# Designing a minibinder against a GPW/gp25 family protein

The target is a bacterial GPW/gp25 family protein.

Target sequence: MTFTGRGWAFPPKLDDRDRVEMAEDDADIRQAMRIIIGTALGERVMHPDFGCRIHELIFDPCNDATAATAERYVREALLRWEPRIRLEKIIATPEHDHGSLVIEIVYEIKGQNDRRNLVFPFYLIPEQT

Starting binder sequence: DREQRRRIRRIRRRFLREFERVRREVRRRARDLERAFEIFELQKRQHVGFFERGIERGYSPEQLERYADHAIDFVLDILGLR

Backbone model:
């Protein structure tokens, strides 16, 4: 809804600008989260502690124990490397048919009272039967 | 066996060609080329490394091909090119 009848000084663009900036921040944060989780420790030579330990699980069985470990590793990585968010919960669910863990990360961006989620599939190379 | 090793070599060759395709997408579409190439090269090295470790551990051609396909999709996702 426009307020064109109220004169030029009224800033409806400011409201749109705030929403656009919020979306860009979320997109940047979501990409940063994916990069953090998607990078194995030691792969960045100048920053060997950057990343996530979840890649240590790549050859593990696709089961609840592996999922629980993945939740812990993802939490540790995001707490360390993504300070712009507040984590609410992380749920990893084995998807046996695909040999993957479906990881749901529930979070809020600090300064915003708006719950968000990111779903991150982590593909394993499970043991041969 | 020789047939499985041949299949694995074909899968590996295709996997590496797919990374070259992703590199072209980065060049064409990324807004911050320097950062995007840094992430791409890191991800390629990481995933090729896991693929090679899978070969060493005796995984089947089918398992390795499935992983390779997922790795390519994953890298496109992480770079925002999907």
């Amino acid at each position: 809804m426009t307020f064109t009848g109220r004169g030029w000084a009224f800033p409806p663009k400011l409201d749109d600008r705030d929403r656009v900036e919020m979306a860009e921040d979320d997109a940047d944060i979501r990409q940063a989260m994916r990069i953090i989780i998607g990078t194995a420790l030691g792969e960045r030579v100048m920053h060997p502690d950057f990343g996530c330990r979840i890649h240590e699980l790549i050859f593990d069985p696709c089961n609840d124990a592996t999922a629980a470990t993945a939740e812990r590793y993802v939490r540790e990585a995001l707490l360390r490397w993504e300070p712009r968010i507040r984590l609410e919960k992380i749920i990893a669910t084995p998807e046996h048919d695909h040999g993957s863990l479906v990881i749901e990360i529930v979070y809020e961006i600090k300064g915003q009272n708006d719950r968000r989620n990111l779903v991150f599939p982590f593909y394993l190379i499970p043991e041969q039967t | 066996d020789r047939e499985q090793r041949r299949r694995i070599r074909r899968i590996r060759r295709r996997f590496l060609r797919e990374f070259e395709r992703v590199r072209r997408e980065v060049r064409r579409r990324a807004r911050d080329l320097e950062r995007a190439f840094e992430i791409f090269e890191l991800q390629k090295r990481q995933h090729v490394g896991f693929f090679e470790r899978g070969i060493e551990r005796g995984y089947s051609p089918e398992q390795l091909e499935r992983y390779a396909d997922h790795a390519i999709d994953f890298v496109l996702d992480i770079l925002g090119l999907r």

All structures and binding outcomes here are computational predictions, and none has been measured.

## Helix 2 beside target F59 and E43

The first substitution is G54→V, in the binder's helix 2: predicted binding worsens greatly. Glycine only grazes target F59, whereas valine presses against target F59 and I125. Added contact need not be favorable, and a branched side chain probably crowds this spot. The starting design remains the template, meaning the best design so far, from which each mutant is made and against which it is judged.

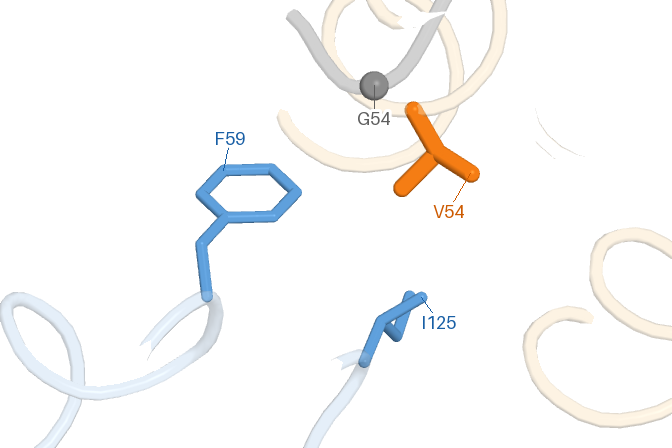
G54→V, with the old residue in gray, the new one in orange, and target F59 and I125 in blue. Here and below, any dashes link polar atoms that lie close in one sampled model; the discussion ignores those that don't recur across predictions.

Predicted binding after R45→N, also in helix 2, is about on par with that of the template. Arginine forms a salt bridge with target E43 and a hydrogen bond to its backbone. Neutral asparagine still hydrogen-bonds to E43, which suggests that a polar contact can suffice without the charge pair. The template keeps R45.

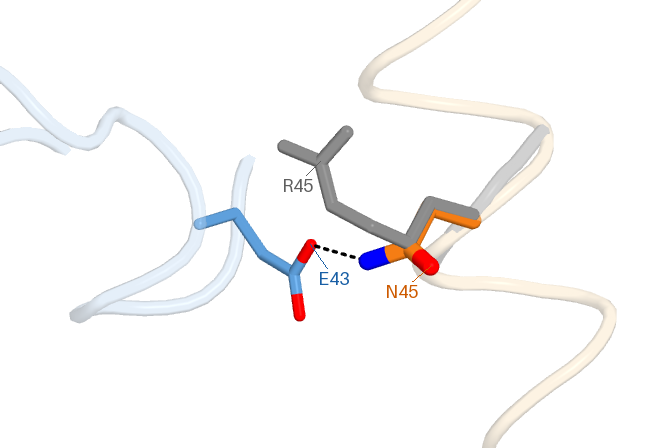
R45→N beside target E43.

## Helix 3 and its hydrophobic partners

With Y67→W in place in helix 3, predicted binding rises. Tyrosine lies against target I58 and I125. Tryptophan keeps these contacts and also reaches target Y123, touching it and hydrogen-bonding to its backbone. The larger indole ring, which offers both a broad face and an NH donor, plausibly fills this site better. Elsewhere, binder Q43 gains a hydrogen bond to target T39. W67 is carried forward.

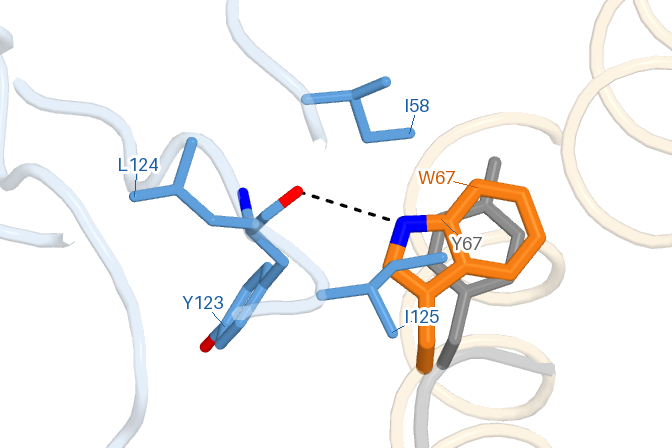
Y67→W among target I58, Y123, L124 and I125.

Further along helix 3 comes I78→V: modelled binding improves. Both residues hydrogen-bond through their backbone to target Q31 and touch target I35, but the shorter valine gives up contact with target R34. Binder F74 now meets target H55, binder I39 regains its starting contact with target I35, and binder Q43 loses its bond to target T39. Trimming the side chain may let the helices settle more comfortably. V78 joins W67 in the template.

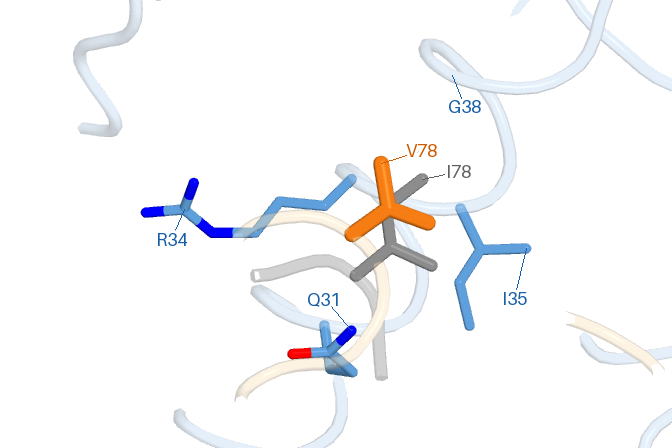
I78→V near target Q31, R34, I35 and G38.

Computed binding after W67→V is far worse than that of the template. Tryptophan spans target I58, Y123 and I125, while the valine mutant cannot be placed reliably on the target. Valine is hydrophobic but presumably too short to cover this surface.

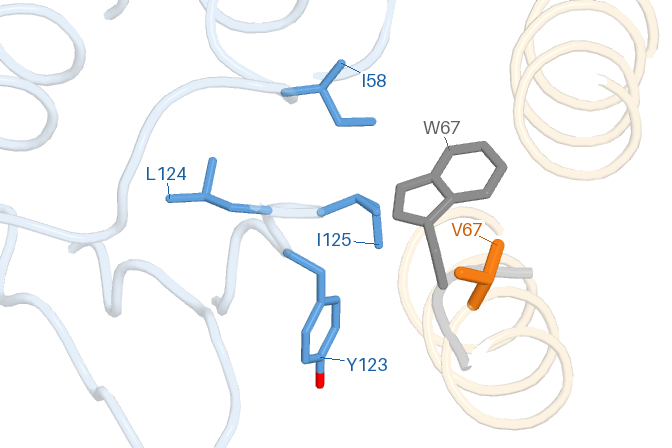
W67→V with target I58, Y123, L124 and I125.

With W67→F in place, predicted binding falls steeply. Phenylalanine retains target I58 and I125 but loses target Y123. The binder shifts, and its Y59 gains a hydrogen bond to the backbone of target I125. Aromatic character alone seems insufficient, since phenylalanine has neither the reach of tryptophan nor a side-chain donor. W67 stays.

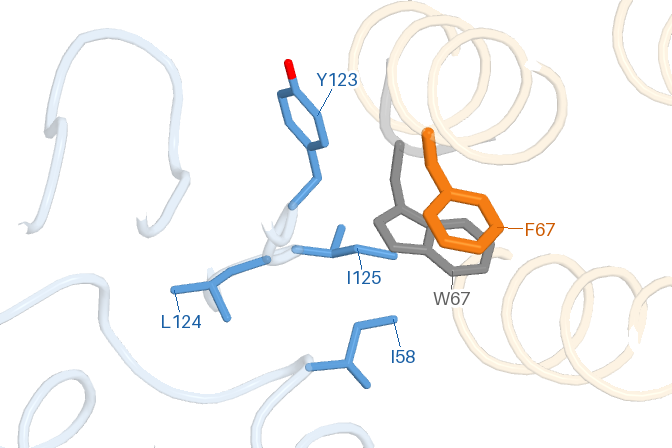
W67→F alongside target I58, Y123, L124 and I125.

## Across the face of helices 2 and 3

The next mutant combines I39→V in helix 2 with Q63→R, H70→N and V78→E in helix 3: predicted binding worsens greatly. In the template, I39 touches target W8 and I35, Q63 hydrogen-bonds to the backbone of target P126 and E127, H70 rests on target Y123, and V78 meets target Q31 and I35. The mutant has no dependable modelled position. A glutamate beside the nonpolar target I35 could be costly, but no substitution can be singled out, and none is kept.

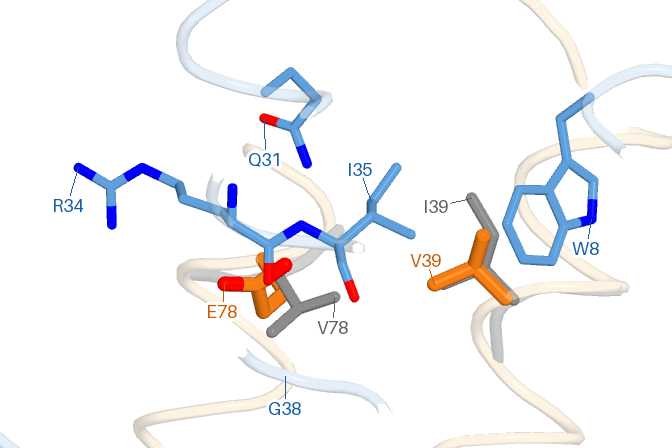
V78→E and I39→V, laid onto the template's pose, near target W8, Q31, R34 and I35.

Expected binding after G54→P is far worse than that of the template. Glycine sits at the edge of target F59, and with proline no reliable complex emerges. Proline adds bulk and lacks the backbone NH that a helix normally uses. Taken with the valine result, this suggests a site with little room, perhaps compounded here by helix distortion.

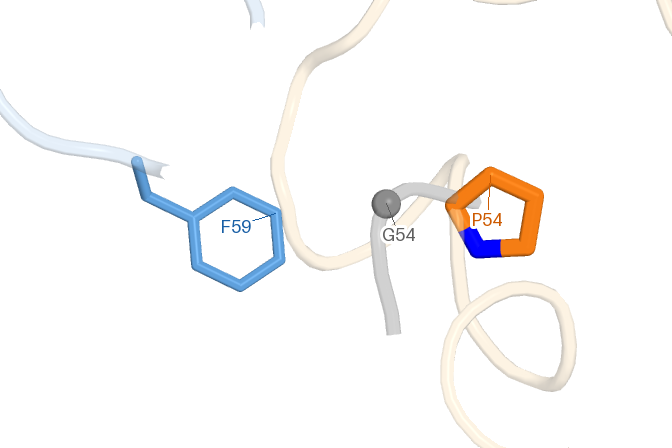
G54→P, superimposed on the template's pose, beside target F59.

With Q46→F in place in helix 2, computed binding falls sharply. Glutamine hydrogen-bonds to the backbone of target G38 and A40 while nestling against target T39, A40 and E43. The mutant's placement is uncertain. A phenyl ring cannot make those bonds, and it may be too bulky for this polar niche.

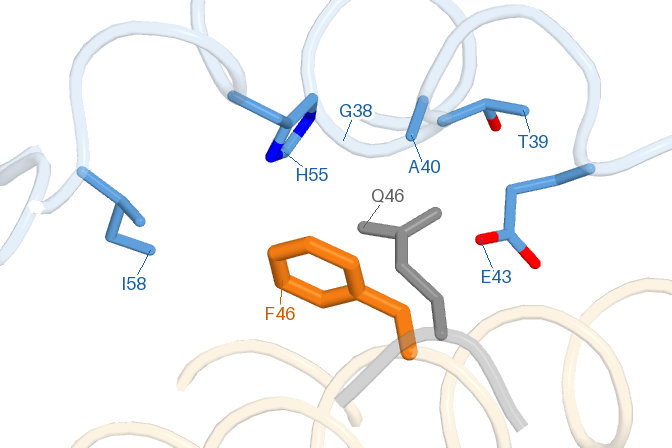
Q46→F among target G38, T39, A40, E43, H55 and I58.

Now consider R35→Y and R45→W in helix 2, together with W67→L and F74→L in helix 3: modelled binding worsens greatly. In the template, R35 only brushes target W8 and I35, R45 pairs with target E43, W67 covers target I58, Y123 and I125, and F74 meets target G38 and H55. The mutant yields no trustworthy arrangement. Losing W67 is a likely contributor, given the single substitutions there, but its share cannot be separated.

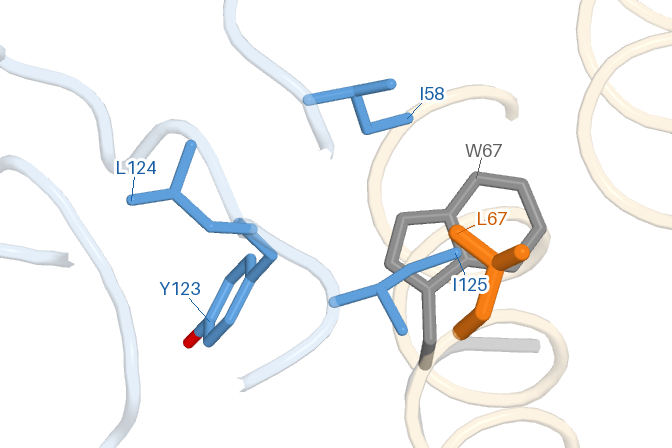
W67→L, laid onto the template's pose, with target I58, Y123, L124 and I125.

Predicted binding after Q46→N is far worse than that of the template. Asparagine keeps the hydrogen bond to the backbone of target G38, but loses the bond to target A40 and the close fit against target T39, A40 and E43. Binder F74 also parts from target H55. The amide is the same and the side chain just one methylene shorter, so reach appears to matter as well as chemistry.

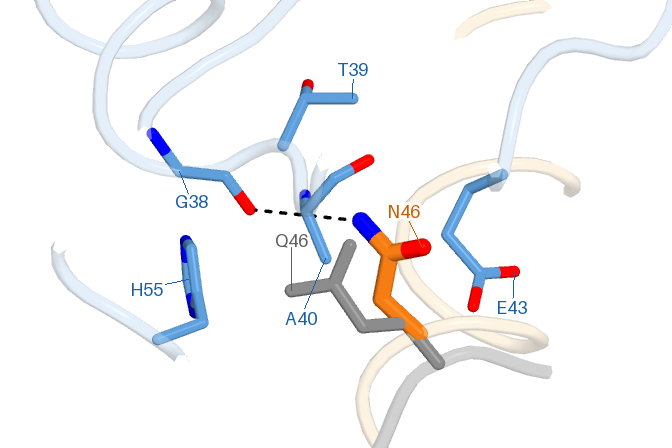
Q46→N near target G38, T39, A40, E43 and H55.

With I39→K, Q43→T, Q46→S and R53→I in place along helix 2, expected binding falls a long way. The template uses I39 against target W8 and I35, Q43 and Q46 for bonds to the target backbone around G38, and R53 against target F59. No convincing position is found for the mutant. Shortening both glutamines and putting a charge on a hydrophobic patch could each hurt, though their effects are entangled.

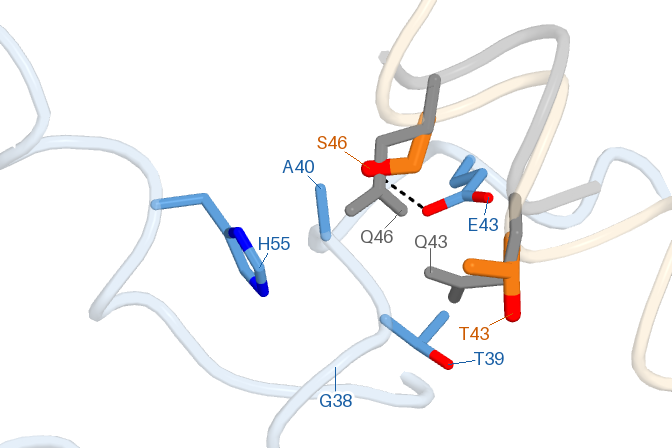
Q46→S and Q43→T beside target G38, T39, A40, E43 and H55.

Back in helix 3, the substitution is H70→I: predicted binding worsens greatly. Histidine and isoleucine both contact target Y123. Elsewhere, binder Q63 gains contact with target Q128, and binder F74 loses target H55. These modest changes do not readily explain so large a drop. The template still differs from the start only by W67 and V78.

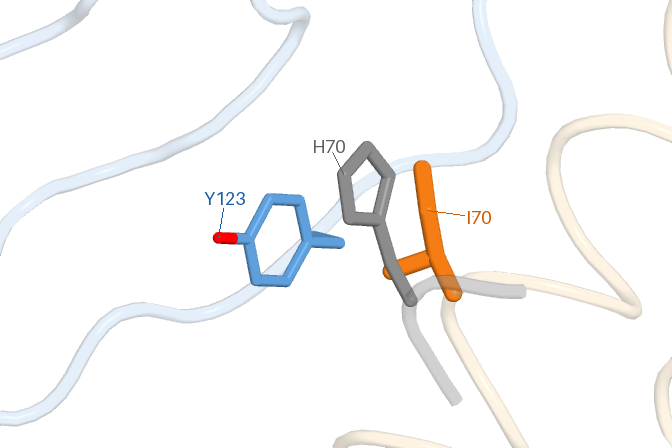
H70→I next to target Y123.

## The target's C-terminal tail and its loop around E43

Computed binding after L42→I in helix 2, Y59→K in the connecting loop, and Q63→I and F74→M in helix 3 is better than that of the template. Like the tyrosine it replaces, K59 lies along target F59 and I125, but it also forms a salt bridge with target E127 and a hydrogen bond to the backbone of target P126. Lysine's hydrocarbon stem and charged tip seem well matched to this mixed surface.

Binder I63 exchanges glutamine's hydrogen bonds to the backbone of target P126 and E127 for close contact with target P126, Q128 and T129. Binder M74 meets target F122 and Y123, where phenylalanine meets target G38 and H55. Binder I42 keeps target E43 and R44 but loses target T39, and binder R66 gains a hydrogen bond to the backbone of target D97. A better fit to the target's C-terminal stretch may explain the gain, though the credit belongs to the group. All four substitutions enter the template.

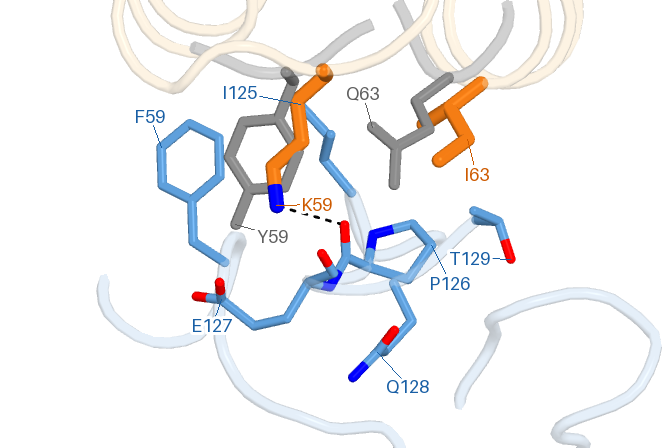
Y59→K and Q63→I with target F59, I125, P126, E127, Q128 and T129.

With R35→W, I42→K and Q46→T in helix 2 and G80→H in the loop after helix 3, predicted binding falls. Binder W35 finds target G5, W8 and I35, where arginine has no consistent partner, and H80 hydrogen-bonds to target Q31, which glycine hardly reaches. However, binder K42 leaves target E43 and R44 for target T39 and the A40 backbone. Binder T46 bonds to target E43 in place of glutamine's bonds to target G38, A40 and H55, and binder R45 loses its bond to the target E43 backbone. The loss of Q46 may outweigh the new contacts, but this mutant does not isolate it. None of these substitutions is kept.

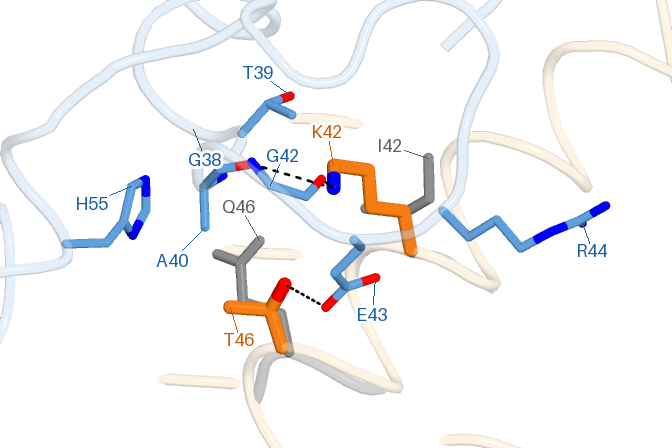
I42→K and Q46→T among target G38, T39, A40, E43, R44 and H55.

The next substitution is E38→H, in helix 2: modelled binding worsens greatly. Glutamate makes only glancing contact with target R44, yet the mutant cannot be positioned with confidence. The contacts leave this unexplained, although lost charge attraction or a less stable helix is possible. The template keeps E38.

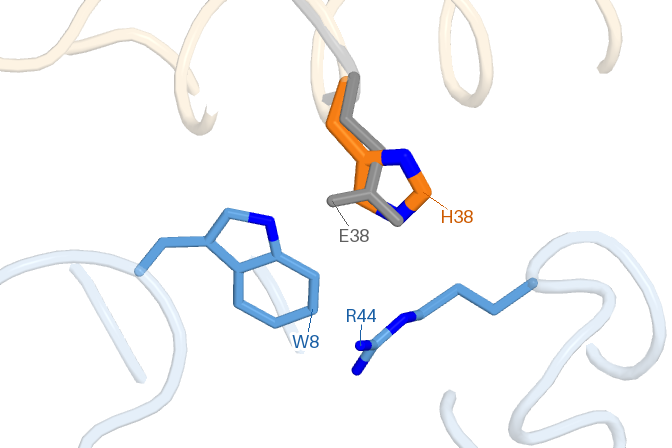
E38→H, overlaid on the template's pose, near target W8 and R44.

## The interface as a whole

The best design carries L42→I, Y59→K, Q63→I, Y67→W, F74→M and I78→V. It is predicted to bind far better than the starting design, with a confidently modelled interface.

Final binder sequence: DREQRRRIRRIRRRFLREFERVRREVRRRARDLERAFEIFEIQKRQHVGFFERGIERGKSPEILERWADHAIDMVLDVLGLR

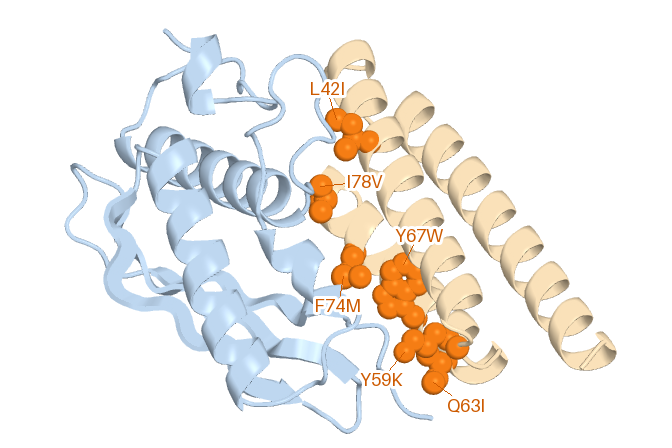
The final complex, with the target in pale blue, the binder in pale orange, and side chains that differ from the start as orange spheres.

The predictions favor a binder anchored by glutamine at 46, long enough to hydrogen-bond to the backbone of target G38 and A40, and tryptophan at 67, broad enough to span target I58, Y123 and I125. They also favor keeping glycine at 54, histidine at 70 and glutamate at 38, with valine preferred over isoleucine at 78. Position 45 accepts either arginine or asparagine as a partner for target E43.

Lysine at 59 and the nonpolar I42, I63 and M74 are favored as a set, with K59, I63 and M74 lining the target's C-terminal stretch. Supporting contacts, not tested individually, include binder I39 on target I35, Q43 on target G38, F50 on target H55 and I58, R53 and R57 on target F59, and a salt bridge from D77 to target R34.

The predictions argue against smaller side chains at 67, shorter or aromatic ones at 46, and branching or proline at 54. New contacts at the rim are not expected to make up for a disturbed anchor.